The target is the YolD-like protein from Dialister.

Target sequence: MSDKKRAVQFLPFNGLRGYDEMIRKKRKIKEPKKEISERRGAFLDLMIRSMSRGDLIRCIFYKEDHYEEESGIASKVDEIKKEIVVNDKTIPFSDIWELHDWGRAK

Starting nanobody (VHH), numbered sequentially rather than by an antibody scheme: EVQLVESGGGLVQPGRSLTLSCAASGFSISGKAMGWYRQAPGKQRELVAAIRKEGTIYADSVKGRFTISRDNAKNSIYLQMNSLRPEDTALYYCAAANNSRQSLYWGQGTQVTVSS

Predicted starting complex, target first:
């Protein structure tokens, strides 16, 4: 009888992947702010300038020393202050890394 | 294989009208942020008009003269350009959001020349 079957039964063989994700969740991965390329900048500009109050969005943005994600209703798009407000969180345009449109909140 | 193909450019006299078309293939334009940009020689590319599900925006220089529209059935957007002026002379580009790459798809451009 092979001992290999017993080792598989008692070891969490996919635990390494799950462990990595759990570690990332706990630590908030700290990293420097990425530079926005011309191509990404043009995309973000189009998305922001065409946004409306009430749009449902997912935003990845830089805060102090790490990136965060906020998903929800865009309650304000302020072209003068150059910021958006999502779920009462104020996010400067310059800190946005990704912007995704989920549709329109009813 | 995403493509945006502009058409409808040409030489026109000041005060006349043109309609630009942009046909998209490889994706649905429904609900996407899309726009028309233009670039005159020696100048930076600028947004002329943009459209999303629920709204449109225009550059101040074209407001009241240009109209962007969408036809989902033809998977196309249009730019109706009325009261054309020499300063509207430019290469006009169609653009569409590429959310997965956080970039824009671009067409090849169509030339609009407004001259006596």
């Amino acid at each position: 009888m092979s001992d290999k079957k017993r080792a598989v039964q008692f070891l969490p063989f996919n635990g390494l992947r799950g462990y990595d994700e759990m570690i990332r969740k706990k630590r908030k991965i700290k990293e420097p702010k990425k530079e926005i390329s011309e191509r990404r900048g043009a995309f973000l500009d189009l998305m922001i300038r065409s946004m409306s109050r009430g749009d449902l969005i997912r935003c990845i943005f830089y805060k102090e020393d790490h990136y965060e994600e906020e998903s929800g209703i865009a309650s304000k798009v302020d072209e003068i202050k150059k910021e958006i407000v999502v779920n009462d969180k104020t996010i400067p345009f310059s800190d946005i890394w990704e912007l995704h449109d989920w549709g329109r909140a009813k | 294989e995403v493509q945006l193909v502009e058409s409808g450019g040409g030489l026109v006299q000041p005060g006349r009208s043109l309609t630009l078309s942009c046909a998209a293939s490889g994706f649905s334009i429904s609900g996407k942020a899309m726009g028309w940009y233009r670039q005159a020689p020696g100048k930076q590319r600028e947004l002329v008009a943009a459209i999303r599900k629920e709204g449109t925006i225009y550059a101040d220089s074209v407001k009241g003269r240009f109209t962007i529209s969408r036809d989902n059935a033809k998977n196309s957007i249009y730019l109706q350009m009325n009261s054309l002026r020499p300063e509207d002379t430019a290469l006009y580009y169609c653009a569409a959001a590429n959310n997965s790459r956080q970039s824009l798809y671009w067409g090849q451009g169509t030339q609009v020349t407004v001259s006596s």

The structures and binding outcomes described here are all predictions, with no experimental measurements behind them.

## Trial 1: Position 57 in CDR2

The replacement Ile57→Gln ranks about the same as the starting design, which remains the current lead. Isoleucine rests against target Arg49; glutamine keeps that contact and adds a hydrogen bond to target Glu79. The binder's framework also engages further, with Tyr37 bonding to the backbone of target Ala42 and Leu47 meeting target Asp45 and Leu46. These additions bring no clear benefit, perhaps because ordering a flexible polar side chain has its own cost.

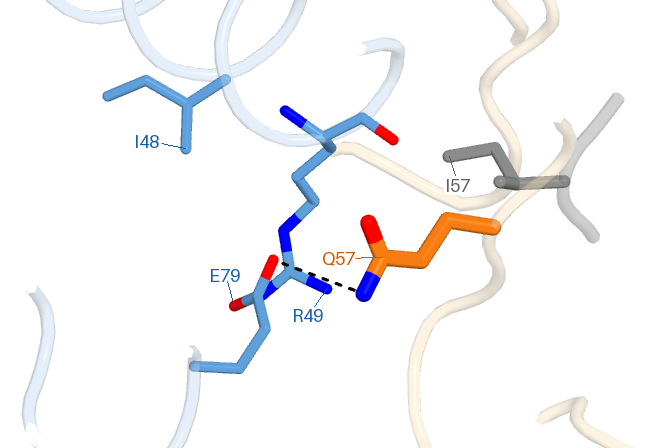
Ile57→Gln, with the old side chain in gray, the new one in orange, and target Ile48, Arg49 and Glu79 in blue. Throughout, dashed lines are the polar contacts of just the one model drawn; the text follows the consensus of the predictions, so the two can differ.

## Trial 2: Position 54 in CDR2

Glu54→Gly leaves predicted affinity essentially unchanged and is not kept. Neither residue makes a lasting contact with the target, so the acidic side chain appears to contribute little.

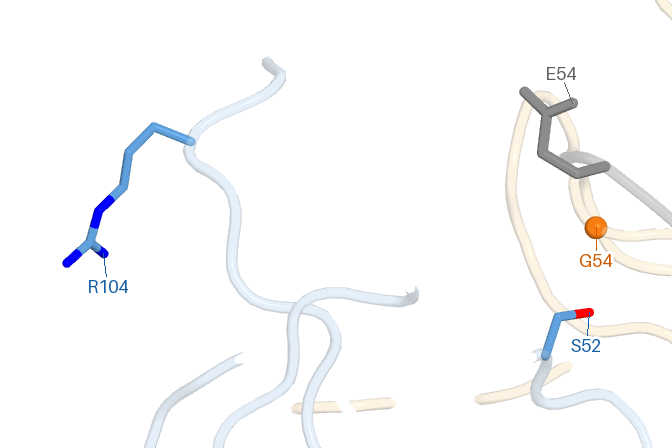
Glu54→Gly, shown with target Ser52 and Arg104.

## Trial 3: Positions 97 and 104 in CDR3

With Ala97→Tyr/Leu104→Pro, the design ranks far worse, and the pair is dropped. In the current lead, Ala97 touches target Phe43, while Leu104 lies across target Ala42, Phe43 and Leu46, a hydrophobic patch on one face of a helix. The variant cannot be placed reliably on the target, so its contacts are unknown. Tyrosine may crowd the patch, and proline may distort the loop, but their effects cannot be separated here.

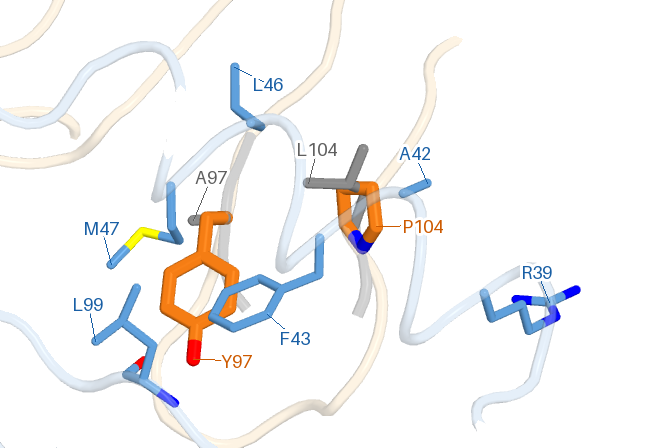
Ala97→Tyr/Leu104→Pro laid onto the earlier design's pose, with target residues including Ala42, Phe43 and Leu46.

## Trial 4: Position 102 in CDR3

Predicted affinity falls sharply with Gln102→Leu, so glutamine stays. It sits against target Arg40, Phe43 and Glu98 and hydrogen-bonds to the backbone of target Leu99, spanning a helix and a strand. Leucine is similar in size, but its side chain cannot make that bond. This is a plausible cause of the loss, although the variant gives no dependable binding geometry to inspect.

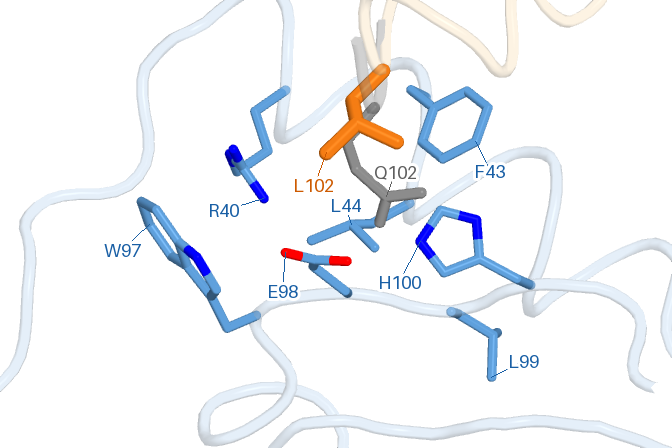
Gln102→Leu among target residues including Arg40, Phe43, Glu98 and Leu99.

## Trial 5: Positions 103 and 104 in CDR3

The modelled interaction gets much weaker with Ser103→Thr/Leu104→Phe, and neither replacement is kept. Binder Ser103 only grazes target Arg39 and Phe43, whereas Leu104 is well seated on the helix. Both new side chains are bulkier and might disturb that fit, but the variant's placement is uncertain, and this trial cannot assign the loss to either one.

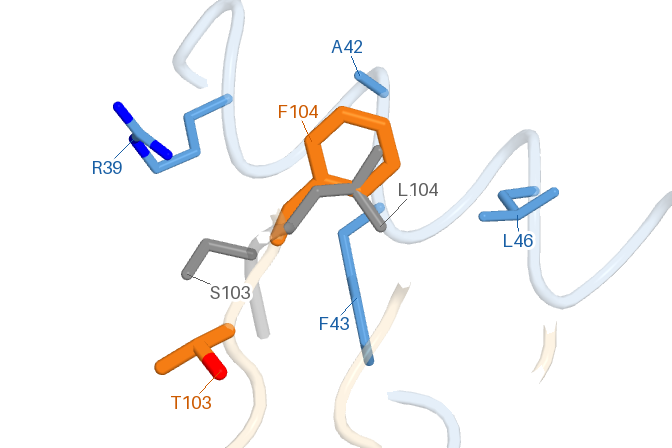
Ser103→Thr/Leu104→Phe beside target Arg39, Ala42, Phe43 and Leu46.

## Trial 6: Positions 33 and 104 in CDR1 and CDR3

Ala33→Thr/Leu104→Glu ranks far below the current lead and is set aside. Both original residues touch target Leu46. Glutamate would bring a charge onto this nonpolar surface, where shedding its water is costly, and threonine would need more room than alanine. Either could contribute, and no reliable complex emerges to distinguish them.

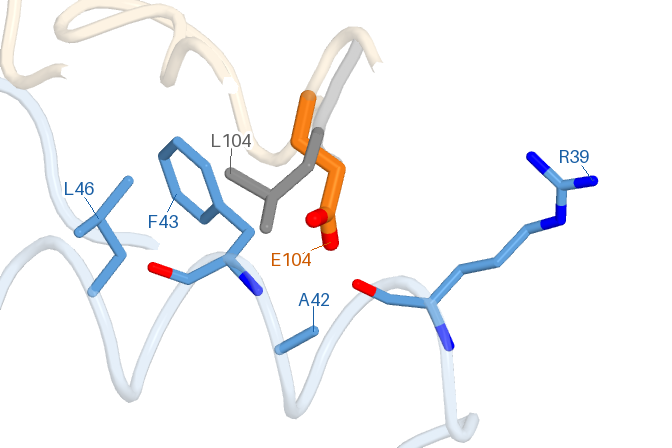
Leu104→Glu laid onto the earlier design's pose, with target Arg39, Ala42, Phe43 and Leu46.

## Trial 7: Phenylalanine at position 104

On its own, Leu104→Phe gives a much lower predicted affinity and is not retained. Leucine's packing against target Ala42, Phe43 and Leu46 gives way to a poorly defined complex, so this replacement is enough to produce a loss like that in trial 5. Hydrophobicity alone seems insufficient: a flat, rigid ring probably cannot settle where the branched leucine does.

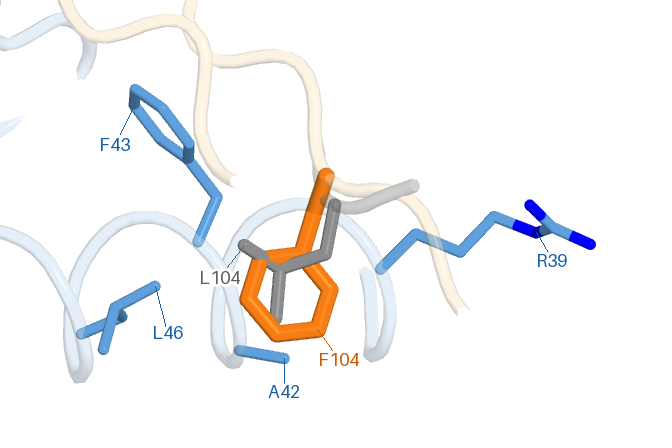
Leu104→Phe superimposed on the earlier design's pose, beside target Arg39, Ala42, Phe43 and Leu46.

## Trial 8: Isoleucine at position 97

Ala97→Ile makes the modelled interaction far weaker, and alanine stays. Its methyl group already reaches target Phe43, while the isoleucine variant finds no convincing position on the target. The likely reading is that there is little spare room here, which would also fit the tyrosine-containing variant in trial 3.

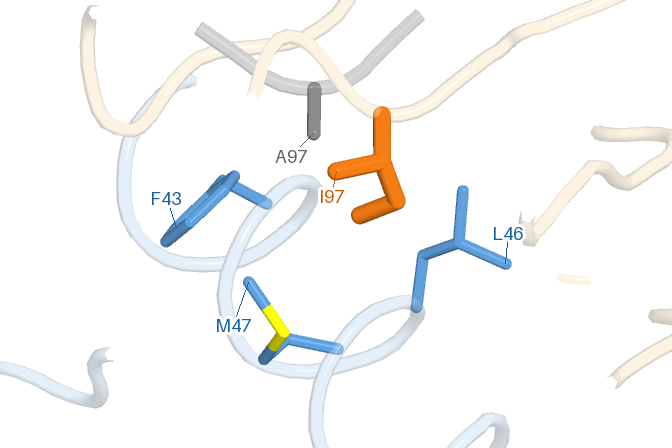
Ala97→Ile with target Phe43, Leu46 and Met47.

## Trial 9: Tryptophan at position 102

The design carrying Gln102→Trp ranks far worse and is discarded. Its contacts cannot be read with confidence. Tryptophan can donate a hydrogen bond, but its large ring is unlikely to reproduce glutamine's approach to the backbone of target Leu99. Together with the leucine result, this suggests that the site needs a side chain both slender and polar.

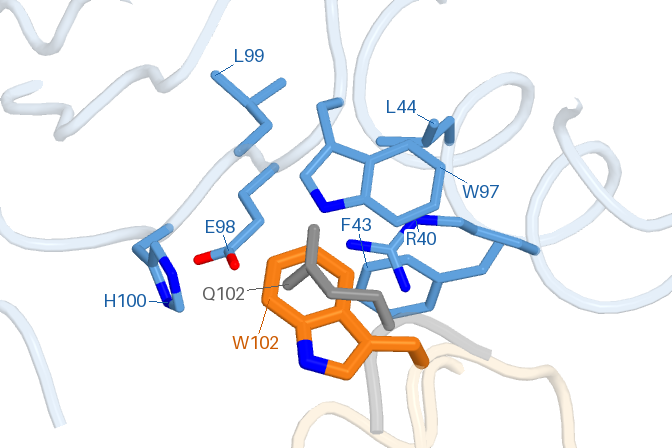
Gln102→Trp among target residues including Phe43, Trp97, Glu98 and Leu99.

## Trial 10: Valine at position 103

Predicted affinity falls steeply with Ser103→Val, leaving the current lead in place. Serine's faint contacts with target Arg39 and Phe43 do not explain so large an effect, and the variant has no trustworthy bound arrangement. Valine branches close to the backbone, as does the threonine in trial 5, so it may disturb the loop shape that positions binder Gln102 and Leu104.

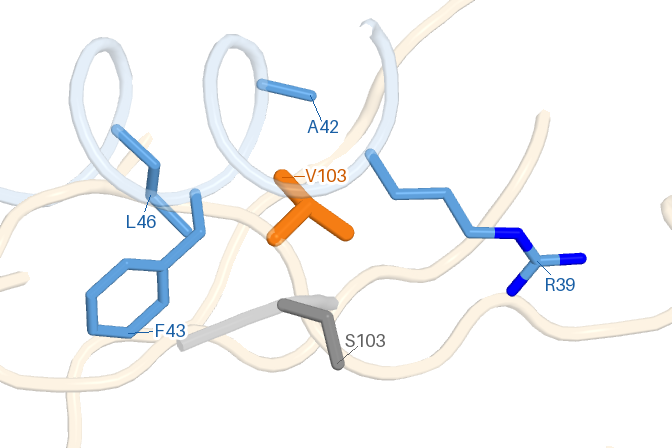
Ser103→Val laid onto the earlier design's pose, near target Arg39, Ala42, Phe43 and Leu46.

## Trial 11: Asparagine at position 104

With Leu104→Asn, the modelled interaction gets much weaker, so leucine is retained. Asparagine has roughly leucine's branched outline, but would present a polar amide to target Ala42, Phe43 and Leu46. The variant does not settle into a reliable complex, which suggests that this patch needs nonpolar character as well as a suitable shape.

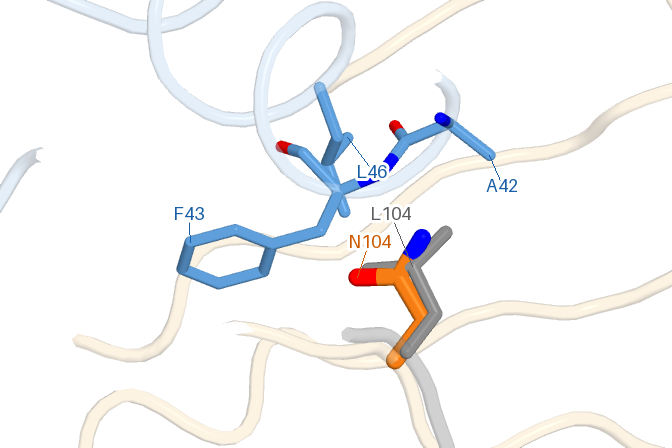
Leu104→Asn with target Ala42, Phe43 and Leu46.

## Trial 12: Position 99 in CDR3

Asn99→Gln ranks better and becomes the current lead. Asparagine touches only target Phe43. Glutamine keeps that contact, extends to target Met47, His100 and Asp101, and hydrogen-bonds to both the backbone and the side chain of Asp101. The amide chemistry is unchanged, so the gain probably comes from reach: an extra methylene carries the amide across to the target's strand.

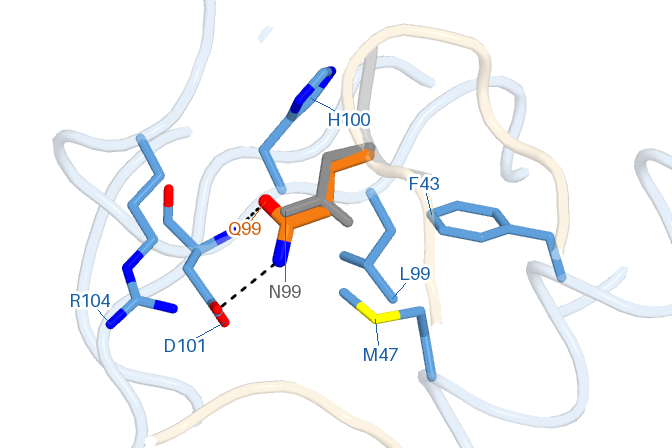
Asn99→Gln among target residues including Phe43, Met47, His100 and Asp101.

## Trial 13: Position 52 in CDR2

Predicted affinity is lower with Arg52→His than for the current lead, and arginine stays. Arginine forms salt bridges with target Asp55 and Asp101, leans on target Ser50 and bonds to the backbone of target Met47. The shorter, mostly neutral histidine bonds to Ser50 and touches Asp101, but makes neither salt bridge. Binder Lys53 pairs with Asp101 instead, while binder Gln99 loses its bond to that side chain. Lost charge pairing is a tempting explanation, but shape and polarity change too.

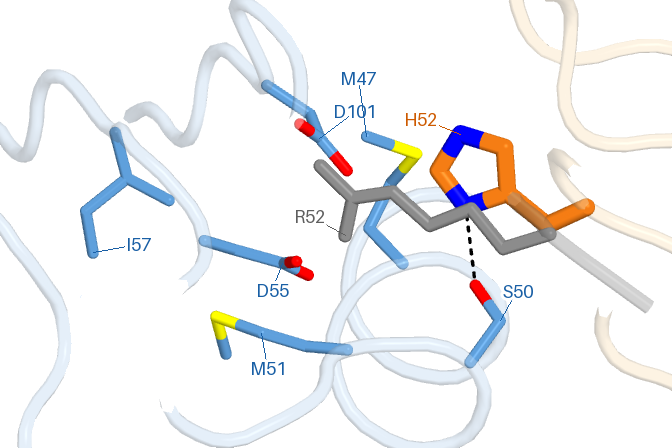
Arg52→His with target residues including Met47, Ser50, Asp55 and Asp101.

## Trial 14: Leucine at position 52

Arg52→Leu ranks about level with the current lead and is not adopted. Leucine also gives up the salt bridges, lying instead against target Arg49 and Ser50. Again binder Lys53 pairs with target Asp101, and Gln99 loses its bond to that side chain. The backbone of binder Leu104 gains a hydrogen bond to target Arg39, while Gln102 loses touch with target Arg40.

Arginine's salt bridges therefore appear replaceable, and their loss alone cannot explain the histidine result. Leucine's packing may compensate in a way that the polar ring does not.

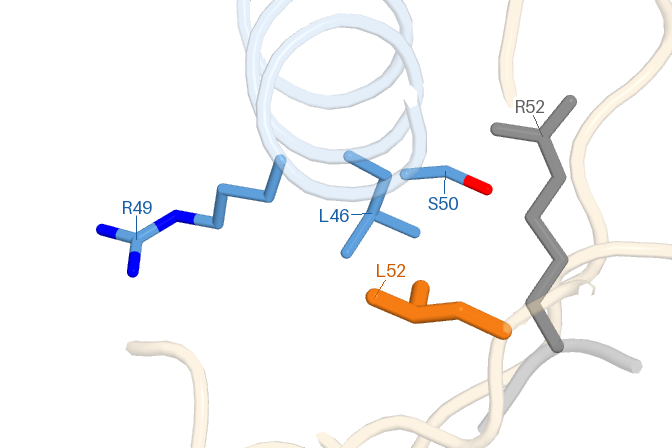
Arg52→Leu with the old binder laid onto the new pose, beside target Leu46, Arg49 and Ser50.

## Trial 15: Arginine at position 99

The modelled interaction is about as strong with Gln99→Arg, so glutamine remains. Arginine keeps the contact with target Phe43 and the bond to the backbone of target Asp101, and forms a salt bridge with that aspartate, but no longer packs against target Met47 or His100.

Elsewhere, binder Arg45 pairs with target Glu38, and binder Arg52 and Ile57 gain contacts with target Ser50. In exchange, binder Ala33, Arg52 and Gln102 lose their respective contacts with target Leu46, Asp55 and Arg40. The gains and losses seem to cancel.

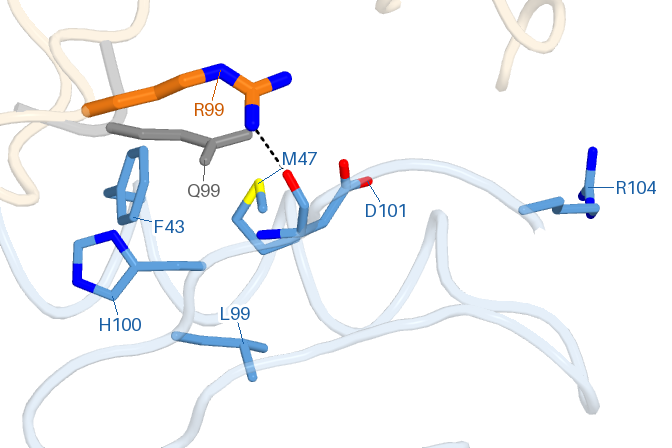
Gln99→Arg among target residues including Phe43, Met47, His100 and Asp101.

## Trial 16: Asparagine at position 57

Predicted affinity rises with Ile57→Asn, which joins Gln99 in the current lead. Asparagine preserves the packing against target Arg49 and adds hydrogen bonds to that residue's backbone and to target Glu79. Binder Tyr37 and Leu47 gain the same contacts as in trial 1, although Gln99 loses its bond to the side chain of target Asp101.

Glutamine at position 57 also reaches Glu79, yet makes no clear difference. The distinguishing contact is the bond to the Arg49 backbone, which the shorter amide may be better placed to make. The two replacements are made on different leads, however, so the comparison is imperfect.

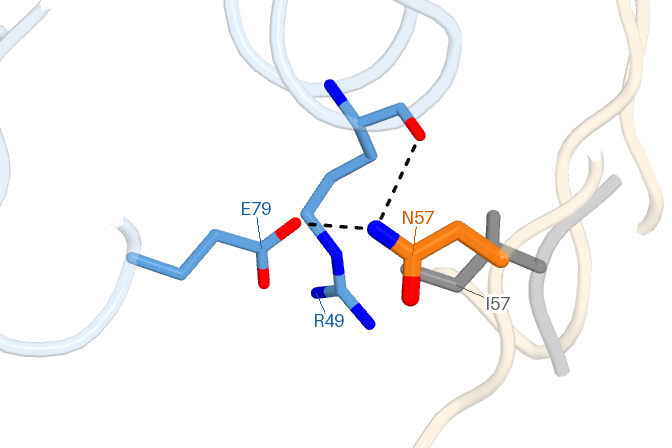
Ile57→Asn with target Arg49 and Glu79.

## Trial 17: Positions 55 and 100 in CDR2 and CDR3

With Gly55→Asn/Ser100→Glu, the modelled interaction gets stronger, and both replacements pass into the current lead. Glycine only brushes target Ser52, whereas asparagine hydrogen-bonds to the backbone of target Ser50 and Met51. Here the helix gives way to a loop, a setting that often leaves backbone groups free for an amide partner. Binder Arg52 meanwhile loses its salt bridge to target Asp55.

Neither serine nor glutamate at binder position 100 holds a steady contact. The structure thus points to Asn55, but it is not tested alone, and an indirect effect of Glu100 remains possible.

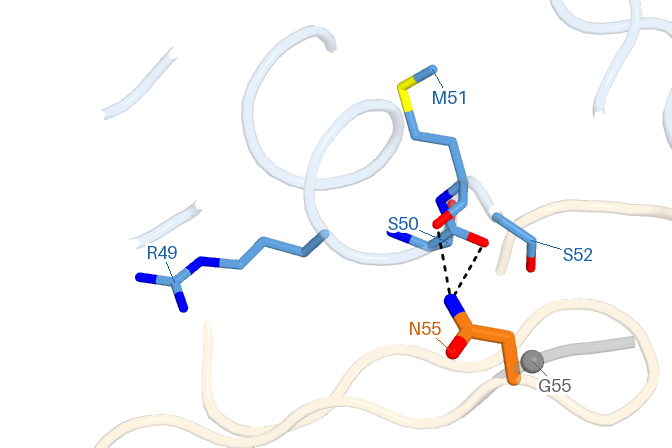
Gly55→Asn beside target Arg49, Ser50, Met51 and Ser52.

## Trial 18: Lysine at position 104

Leu104→Lys ranks far worse than the current lead and is not kept. Leucine's contacts with target Ala42, Phe43 and Leu46 have no reliable counterpart in the variant. Lysine has a long hydrocarbon stem, but it is unbranched and ends in a charge, probably a poor match for this compact nonpolar patch.

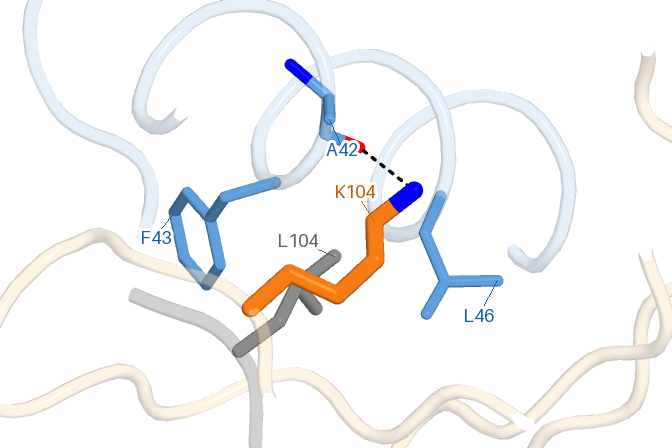
Leu104→Lys with target Ala42, Phe43 and Leu46.

## The best design and what the target favors

The best design is the one from trial 17. It carries Gly55→Asn/Ile57→Asn/Asn99→Gln/Ser100→Glu, ranks far better than the start and has a confidently predicted interface.

Its sequence: EVQLVESGGGLVQPGRSLTLSCAASGFSISGKAMGWYRQAPGKQRELVAAIRKENTNYADSVKGRFTISRDNAKNSIYLQMNSLRPEDTALYYCAAANQERQSLYWGQGTQVTVSS

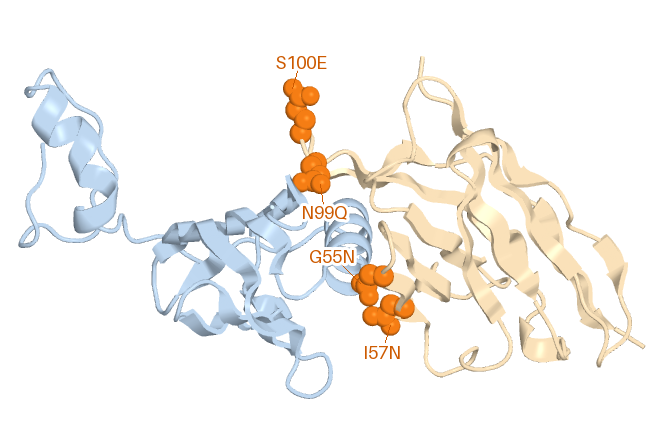
The whole complex, with the target in pale blue, the binder in pale orange and the side chains that differ from the start as orange spheres.

The predictions favor a closely fitted aliphatic surface over target Ala42, Phe43 and Leu46, supplied by binder Leu104 and the small Ala97, with Ala33 and framework Leu47 alongside. Binder Tyr37 and Gln44 add hydrogen bonds along the same helix and Ala50 adds packing, though the framework positions are untested.

Around that patch, the predictions favor amides of a suitable length to reach the target's backbone. Binder Gln102 and Gln99 meet the strand at target Leu99 and Asp101, while binder Asn57 and Asn55 meet the end of the helix at target Arg49 to Met51. The support for Asn55 comes only in combination with Glu100. Salt bridges appear less decisive: arginine at binder position 99 offers no advantage over glutamine, and position 52 does about as well with leucine as with arginine, though worse with histidine.

The predictions weigh most heavily against disturbing the fit of CDR3. They argue for avoiding extra bulk at position 97, hydrophobic replacements for Gln102, branching near the backbone at position 103, and aromatic, polar or charged side chains in place of Leu104.